# Antibody loops against a bacterial inorganic diphosphatase

Target, inorganic diphosphatase: MAKKSNTNSGDPTRLKPFNGKNGKNGGVVHAVIETPMGSRNKFKYDEEIGFFKLSGVLPQGMMFPHAFGFIPQTRAADGDPEDVLVIMDEPAFTGCVVPTRLLGVIEAEQTEDGKTKRNDRLIAVAANSRNFFDFQSLDDLNDNMLKEIEQFFVNYNKEKGKKFKVLARKGPKQAWKLLKKSHKAD

Starting antibody Fv, heavy and light chains: VH: QVQLQQSGAELAKPGASVNLSCKASGYTFTKYDIHWVKQRPGQGLEWIGYILPEDEITSYNQQFKDKATLTADKSSSTAYMQLSRLTYEDSSVYYCARSVFDEEDNTDWFDVWGTGTTVTVSS VL: DVLMTQIPLSLPVSLGDQASISCRSSQNLQKGIRPPSLEWYLQKPGQSPKLLIYKVSDRFSGVPDRFSGSGSGTDFTLKISRVEAEDLGVYYCFQSSHDPSTFGSGTKLEIK

Modelled complex:
């Protein structure tokens, strides 16, 4: 198996997320897909066992509207890698590494048991997309699509006994700066 | 004191290219983003795009995507904008500006502007 | 692109007058509950623009308190309580809530 860096083989959280200069419109960043678009099953990488694990099942009639995963070599405030929602033409599979371009971030808070913390959601597009190859920011998505994404996260958290409150929608520069702040190089 | 020193006036023919420079001093160049702004004679301001010098990440207003190329040289603390395939409509004053980023609100604003470079495109 | 329309385009005043400059966006700049990215810049004749107000209403360091900004949604206002000679020039609003970032059309503040 050939590798581009001296990262731990088989641990997707340690993959190199960046490739240096990436062109005119934001950088390409690698995302590891956990849960594919259209899945009612939620999959998550379990660092203790070193495999992707079924972590839950959504209620009947509810499914992930886009691919959901994480950006490797990152740590959010809760200690997990930064989550990313990846807009794609077709579903990926669990564990797929997808080159993406950041479109922006949905800034949000999550409240559980009276405790509130930031829970921002990076939004990206697959760099190889045929349908979305020329999208550069959240403004390129229609407003209904963005509202549906936001409502999905509200409903998803509600099913887990949590409140999810959207604070703002921010562009790709703000998304990139958030990502760089959470980056923990190996 | 924080300064952005821009290169001198450029006179060019249609179809040529020019390279404009913006040398930063008085601060850590890689900690702030550099934006570029166009101002045609007697007209308002147009945002061109930005570069993040630390990561060399660029973003462009779509109107300028095929016109402008932004680069940065960290060793000389200098940002550059190349304007290609010049037309008479590219005759303008071009400003660079440093942006301050507010991590709490994820917003920025231009706190320091360069002195401007006049580009004149004529036969 | 978000169009930023400033009214008036030209504002003749006497020194000591109150001045009010309007900036209207073609789209709502409020994206969630956080303040929008809206700034005011002043460009004096022969000079580069200078920052006056950021985040709608926050005065930049060294800007006199006779300058105030306000507004929300699509309507924003810059007020100068007592115009002084150093206040003359062209005022621009600027939004970066939507991509691409756009400047307003400009308002020239000048002496009657």
């Amino acid at each position: 198996m050939a590798k581009k860096s001296n990262t731990n083989s088989g641990d997707p959280t340690r993959l190199k997320p960046f490739n240096g200069k990436n062109g005119k419109n934001g950088g390409v960043v690698h995302a590891v897909i956990e849960t594919p678009m259209g899945s009612r099953n939620k999959f998550k990488y379990d660092e203790e066992i070193g495999f992707f694990k079924l972590s839950g099942v959504l209620p009947q009639g509810m499914m992930f509207p886009h691919a959901f995963g994480f950006i490797p070599q990152t740590r959010a405030a809760d200690g997990d890698p930064e989550d990313v929602l990846v807009i794609m033409d077709e579903p990926a599979f669990t564990g797929c590494v997808v080159p993406t371009r950041l479109l922006g971030v949905i800034e949000a808070e999550q409240t559980e048991d009276g405790k509130t913390k930031r829970n921002d959601r990076l939004i990206a597009v697959a760099a190889n997309s045929r349908n979305f190859f020329d999208f550069q920011s959240l403004d390129d998505l229609n407003d209904n699509m963005l509202k549906e994404i936001e409502q999905f996260f509200v409903n998803y958290n509600k099913e887990k006994g949590k409140k999810f409150k959207v604070l703002a929608r921010k562009g790709p520069k703000q998304a990139w700066k958030l990502l760089k702040k959470s980056h923990k190089a190996d | 004191q924080v300064q952005l020193q821009q290169s001198g006036a450029e006179l060019a023919k249609p179809g040529a290219s020019v390279n404009l420079s913006c040398k930063a001093s008085g601060y850590t160049f890689t900690k702030y983003d550099i934006h570029w702004v166009k101002q045609r004679p007697g007209q308002g301001l147009e945002w061109i795009g930005y570069i993040l010098p630390e990561d060399e990440i660029t973003s462009y207003n779509q109107q300028f995507k095929d016109k402008a190329t932004l680069t940065a040289d960290k060793s000389s603390s200098t940002a550059y904008m190349q304007l290609s395939r010049l037309t008479y409509e590219d005759s303008s004053v071009y400003y660079c500006a440093r942006s301050v980023f507010d991590e709490e609100d994820n917003t920025d604003w231009f706190d320091v502007w360069g002195t401007g470079t006049t580009v004149t495109v004529s036969s | 692109d978000v169009l930023m329309t400033q009214i008036p385009l030209s504002l003749p005043v006497s020194l000591g007058d109150q001045a009010s400059i309007s900036c209207r966006s073609s789209q709502n700049l409020q994206k969630g509950i956080r303040p929008p990215s809206l700034e005011w810049y002043l460009q004096k004749p022969g000079q580069s623009p200078k920052l006056l107000i950021y985040k709608v209403s926050d005065r930049f360091s060294g800007v006199p308190d006779r300058f105030s900004g306000s507004g929300s949604g699509t309507d924003f206002t810059l007020k100068i309580s007592r115009v002084e000679a150093e206040d003359l020039g062209v005022y621009y609003c600027f939004q970066s809530s939507h991509d691409p970032s756009t400047f307003g059309s400009g308002t020239k503040l000048e002496i009657k």

The target site includes a lysine-rich helix bearing Lys173, Gln174, Trp176, Lys177 and Lys180, strands carrying Glu107, Arg118 and Leu167 to Lys170, and patches around Lys24 and Gln136 to Asp139. Every structure and binding outcome here is predicted, not measured.

Antibody residues are marked heavy or light and numbered sequentially along each chain; unmarked residues are the target's. Each mutant is compared with the parent sequence, the best design so far.

## The heavy chain and the target helix

In which direction do heavy p.Phe101Tyr and p.Asp108Phe, both in CDR-H3, push predicted binding?

Result: Downward. In the parent, heavy Phe101 rests against Gln174 and Lys177, and heavy Asp108 forms a salt bridge with Lys173. The mutant cannot be placed reliably on the target. Trading a charge partner for a bulky ring is a plausible cause, but the two substitutions cannot be separated.

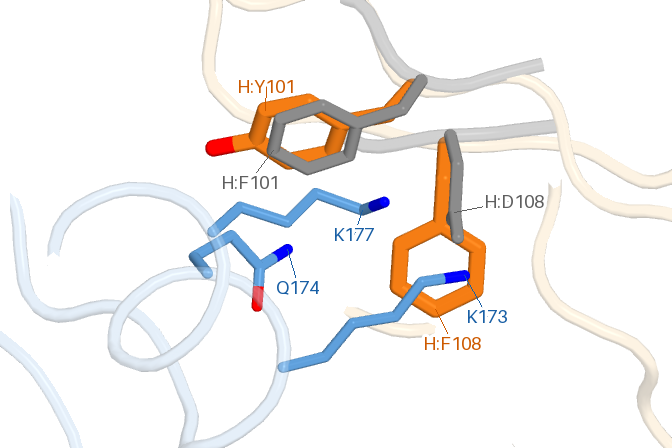
Heavy p.Phe101Tyr and p.Asp108Phe near Lys173, Gln174 and Lys177, with old side chains gray, new ones orange and target residues blue. Here and below, any dashes link polar atoms that lie close in one sampled model; a bond that most other predictions lack is treated as absent in the text.

Gain, loss or no change in predicted affinity from heavy p.Asp33Asn in CDR-H1?

Result: Loss. Heavy Asp33 pairs with both Lys173 and Lys177. Asparagine keeps the shape without the charge, and the binding geometry becomes uncertain, suggesting that the charge matters.

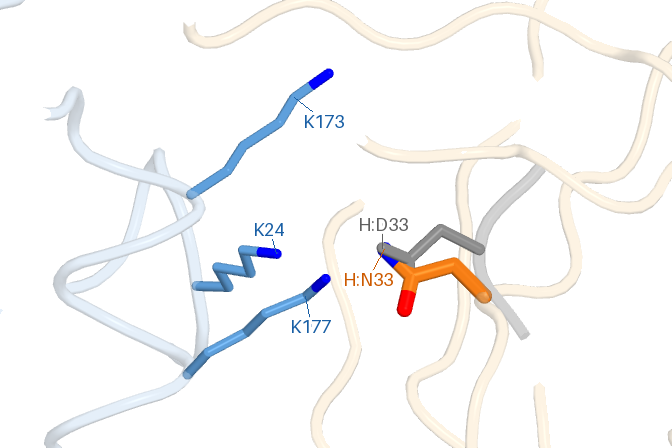
Heavy p.Asp33Asn with Lys24, Lys173 and Lys177.

Relative to the parent sequence, is heavy p.Tyr50Gln in CDR-H2 a tighter or a looser binder?

Result: Looser, as modelled. The ring of heavy Tyr50 lies against Lys173. The mutant has no dependable placement, perhaps because flexible glutamine offers the lysine no comparable flat surface.

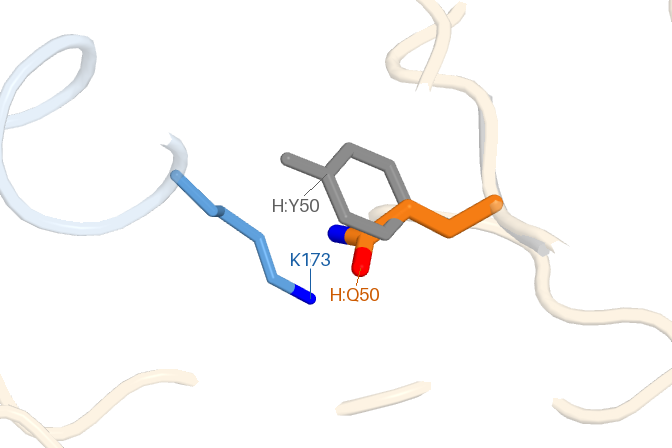
Heavy p.Tyr50Gln beside Lys173, with the mutant laid onto the parent's pose.

Would the antibody bind better or worse after heavy p.Asp33Thr?

Result: Worse, the prediction says. Threonine can hydrogen-bond but cannot replace the two salt bridges, and again no convincing complex emerges. Both neutral replacements point to a need for negative charge.

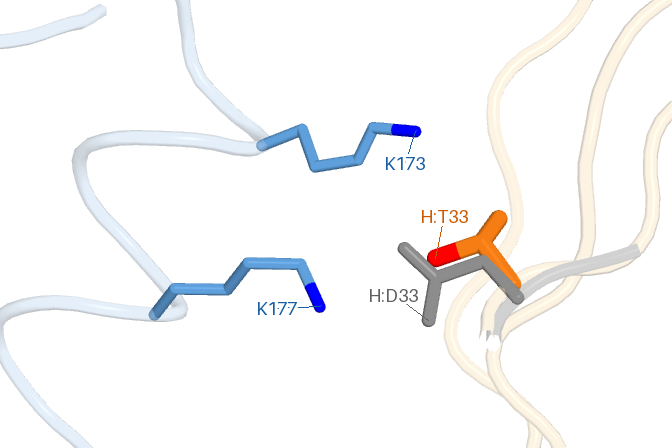
Heavy p.Asp33Thr near Lys173 and Lys177, with the mutant laid onto the parent's pose.

## CDR-L3 and CDR-H2

Would you expect light p.Asp99Tyr in CDR-L3 to destabilise the complex?

Result: No, predicted stability stays about the same. Like the aspartate, light Tyr99 touches Ser137 and hydrogen-bonds to Asp139 through its own backbone, a bond that needs no particular side chain. It also reaches Gln136, while the hydrogen bonds from heavy Asp55 to Trp176 and heavy Gln62 to Gln136 disappear. The parent stays.

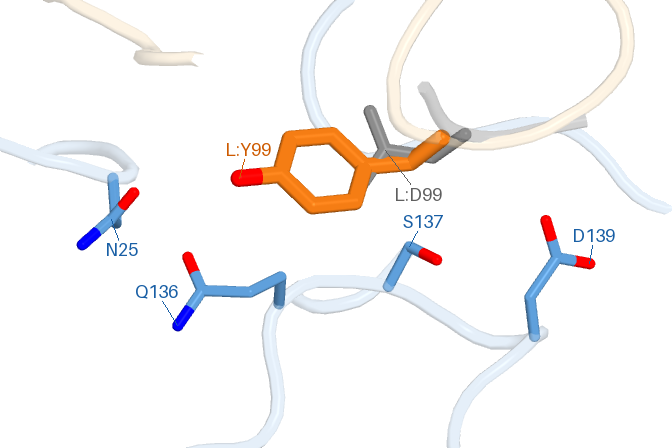
Light p.Asp99Tyr with Gln136, Ser137 and Asp139.

Is binding preserved in the heavy p.Tyr50Asn mutant?

Result: No, it is predicted to fall. As with glutamine, an amide replaces the ring against Lys173 and the docking becomes unreliable. Polarity alone apparently cannot stand in for tyrosine, and the starting design remains the parent.

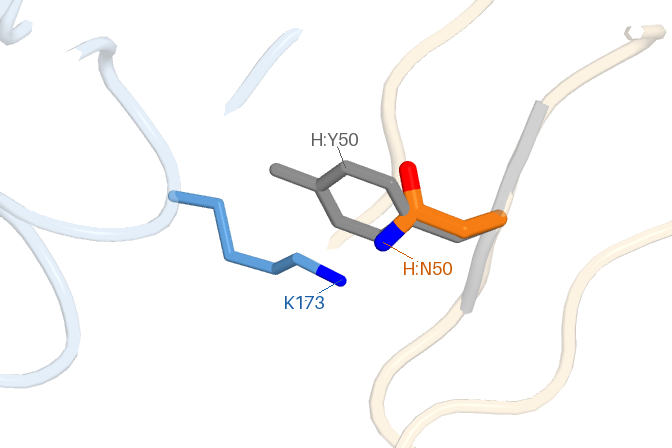
Heavy p.Tyr50Asn beside Lys173, with the mutant laid onto the parent's pose.

## CDR-H3 and its neighbouring loops

Which way do heavy p.Asn106Lys in CDR-H3 and light p.Lys31Arg in CDR-L1 move predicted binding?

Result: Sharply upward, and both enter the parent sequence. The antibody shifts on the target. Light position 31 exchanges a salt bridge to Asp139 for one to Glu107, and its backbone bonds to Arg118. Heavy position 106 gives up Glu107, Lys170 and Gln174, ending near the like charge of Lys181. The arginine's contacts look more favorable, but neither substitution is tested alone.

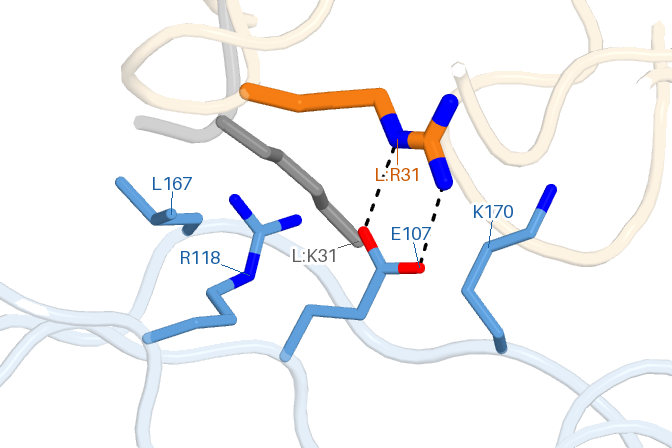
Light p.Lys31Arg with Glu107, Arg118, Leu167 and Lys170, the old antibody laid onto the new pose.

Does heavy p.Phe101Glu bring a gain, a loss or no change?

Result: A predicted gain, which is carried forward. Where phenylalanine simply leans on Gln174 and Lys177, glutamate hydrogen-bonds to the first and forms a salt bridge with the second. The antibody shifts again, and the heavy Asp105 backbone bonds to Lys170. A polar side chain may suit this charged surface better than a hydrophobic ring.

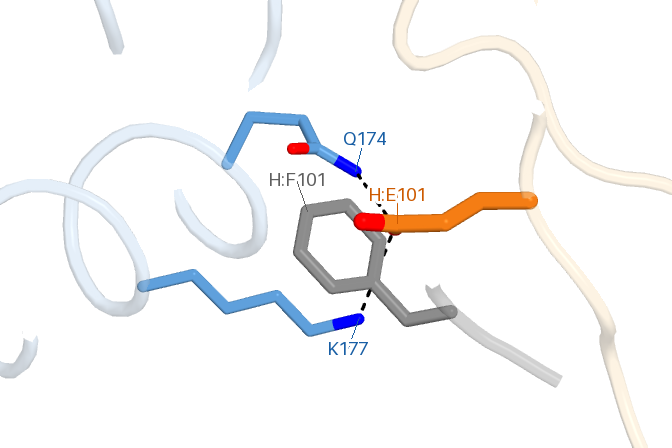
Heavy p.Phe101Glu with Gln174 and Lys177.

Is heavy p.Pro53Val in CDR-H2 a tighter or a looser binder than its parent?

Result: Tighter in the prediction, so it becomes the parent. Neither residue touches the target consistently, and direct contacts do not explain the gain. Removing proline may let the loop settle differently: neighbouring heavy Leu52 moves from Lys177 to Trp176.

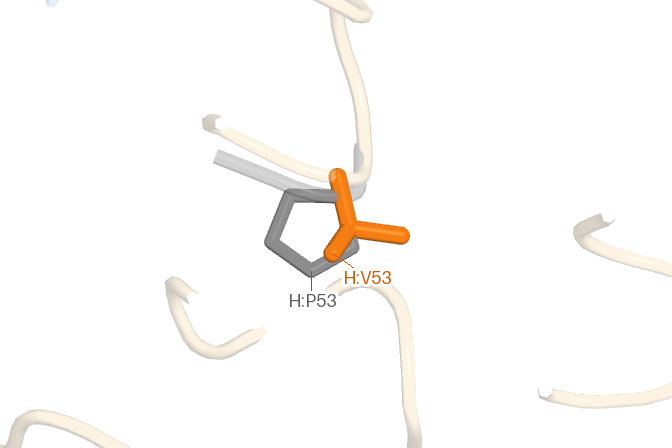
Heavy p.Pro53Val, with no target residue close enough to draw.

Would binding be better or worse after heavy p.Ser59His in CDR-H2 together with heavy p.Lys106Asn?

Result: Better, as computed, and both are kept. Heavy His59 reaches Gln136 and Pro172, where serine has no lasting contact. The restored heavy Asn106 removes a positive charge near Lys181, hydrogen-bonds to Glu107 and, through its backbone, Lys170, and touches Gln174. Either substitution could account for the gain.

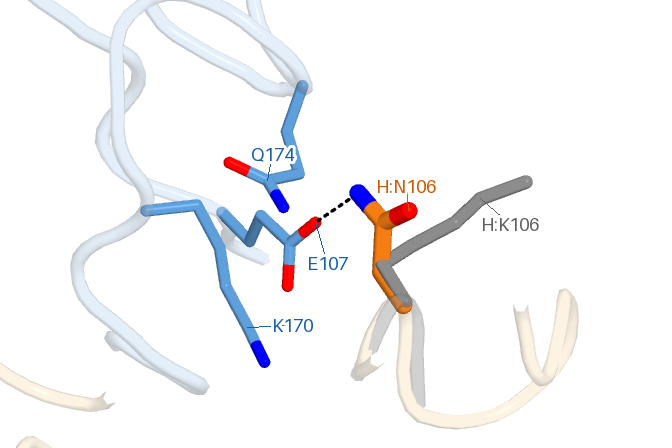
Heavy p.Lys106Asn with Glu107, Lys170 and Gln174.

## The strand edge and the helix face

Would you expect heavy p.Thr107Ile in CDR-H3 with light p.Arg34Lys in CDR-L1 to destabilise the complex?

Result: No, stability likely stays the same in the model, and neither is adopted. Heavy position 107 only grazes Lys170 either way. Light Lys34 reproduces the arginine's salt bridge to Glu107, backbone pairing with Leu167 and contact with Ala168, and still sits near the like charge of Arg118.

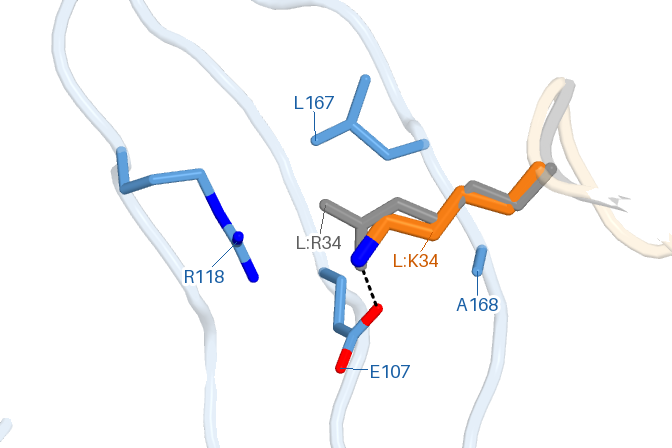
Light p.Arg34Lys with Glu107, Arg118, Leu167 and Ala168.

Does binding survive heavy p.Leu52Gly in CDR-H2?

Result: Predicted binding is greatly reduced. Heavy Leu52 nestles against Lys173 and Trp176, and glycine loses both. Bonds from heavy Asp33 to Lys177, heavy His35 to Lys173 and heavy Asp55 to Trp176 also vanish. The leucine probably supplies a hydrophobic support that holds these polar contacts in place.

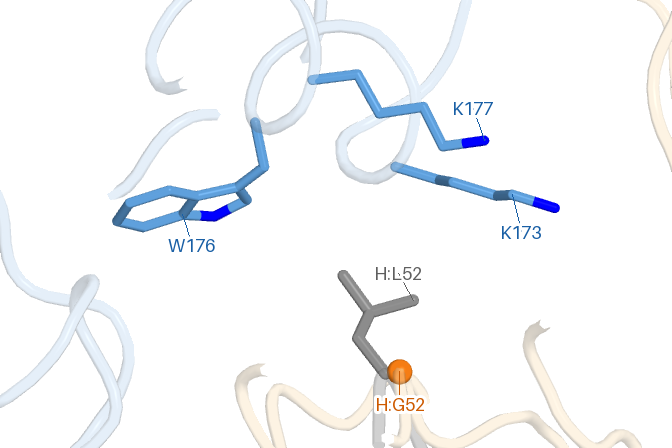
Heavy p.Leu52Gly with Lys173, Trp176 and Lys177.

In which direction does heavy p.Glu101Ser push predicted binding?

Result: Nowhere; it stays about level, and the parent keeps glutamate. Serine loses the salt bridge to Lys177, while heavy Thr107 gains a hydrogen bond to Lys170 and heavy Asp108 one to Gln174. These may compensate, so the bridge appears dispensable.

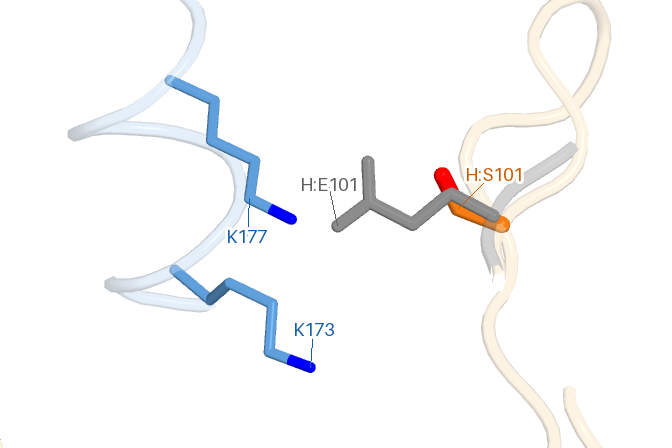
Heavy p.Glu101Ser with Lys173 and Lys177.

Gain, loss or no change from heavy p.Glu101Val with heavy p.Asp108Ser?

Result: A predicted loss. Heavy Val101 still touches Lys177 but cannot pair with its charge, and heavy Ser108 gives up the salt bridge to Lys173. Since position 101 tolerates losing its charge, suspicion falls on position 108, although valine or the combination could be responsible.

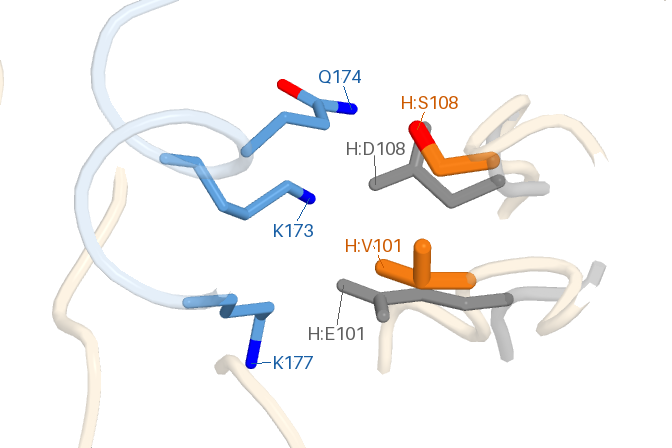
Heavy p.Glu101Val and p.Asp108Ser with Lys173, Gln174 and Lys177.

Is light p.Arg34Lys on its own a tighter or a looser binder?

Result: Neither; predicted affinity roughly matches the parent, which stays. The contacts with Glu107, Leu167 and Ala168 all persist, so either long, positive side chain seems to serve.

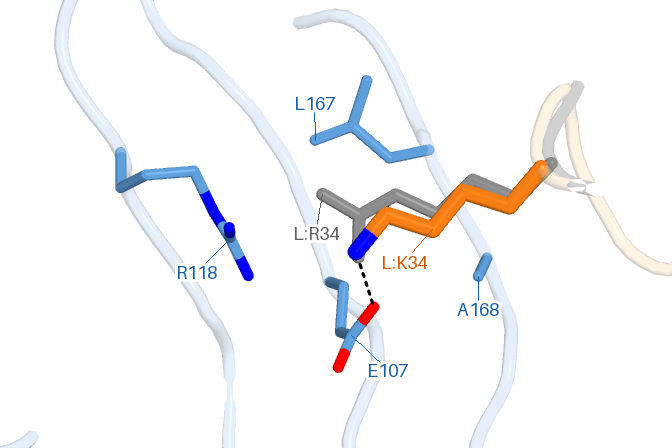
Light p.Arg34Lys alone, with Glu107, Arg118, Leu167 and Ala168.

Would the antibody bind better or worse after heavy p.Leu52Tyr and p.Asp55Pro, both in CDR-H2?

Result: Far worse, by prediction. Heavy position 52 moves from Lys173 and Trp176 to Lys177 and Lys180. Heavy Pro55 still touches Trp176 but loses the aspartate's hydrogen bond to it and salt bridge to Lys180. A larger ring and a constrained backbone could each distort the loop; their effects are not separated.

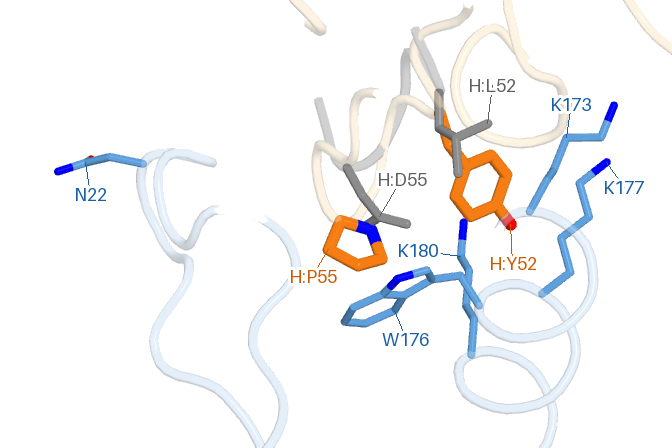
Heavy p.Leu52Tyr and p.Asp55Pro with Lys173, Trp176, Lys177 and Lys180.

## What the target wants

The best design carries heavy p.Pro53Val, p.Ser59His and p.Phe101Glu with light p.Lys31Arg. It is predicted to bind far better than the start, with a confidently modelled interface.

Final sequence: VH: QVQLQQSGAELAKPGASVNLSCKASGYTFTKYDIHWVKQRPGQGLEWIGYILVEDEITHYNQQFKDKATLTADKSSSTAYMQLSRLTYEDSSVYYCARSVEDEEDNTDWFDVWGTGTTVTVSS VL: DVLMTQIPLSLPVSLGDQASISCRSSQNLQRGIRPPSLEWYLQKPGQSPKLLIYKVSDRFSGVPDRFSGSGSGTDFTLKISRVEAEDLGVYYCFQSSHDPSTFGSGTKLEIK

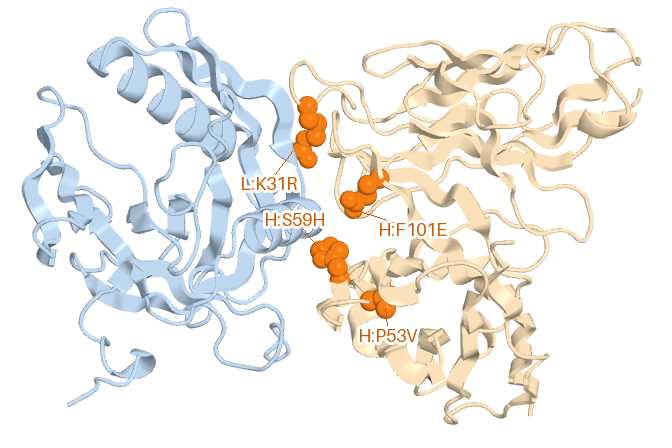
The final complex, with the target pale blue, the antibody pale orange and side chains that differ from the start as orange spheres.

The predictions favor surrounding the helix lysines with acids and close-fitting side chains. Lys173 is the hub, held by heavy Asp33, His35, Ser99 and Asp108 and flanked by heavy Tyr50 and Leu52. Heavy Asp33 also serves Lys177, while heavy Asp55 engages Trp176 and Lys180, though that aspartate and heavy Asp108 are changed only in double mutants.

Nearby, the models favor glutamate or serine at heavy 101, valine over proline at heavy 53, and heavy His59 together with Asn106. On the light chain, Arg31 ends up paired with Asp139, position 34 offers arginine or lysine to Glu107, and position 99 accepts aspartate or tyrosine.

The changes to avoid, on these predictions, are neutralising heavy Asp33, replacing the heavy Tyr50 ring with an amide, and removing the heavy Leu52 side chain. Paired substitutions that take away heavy Asp55 or Asp108 also fare poorly.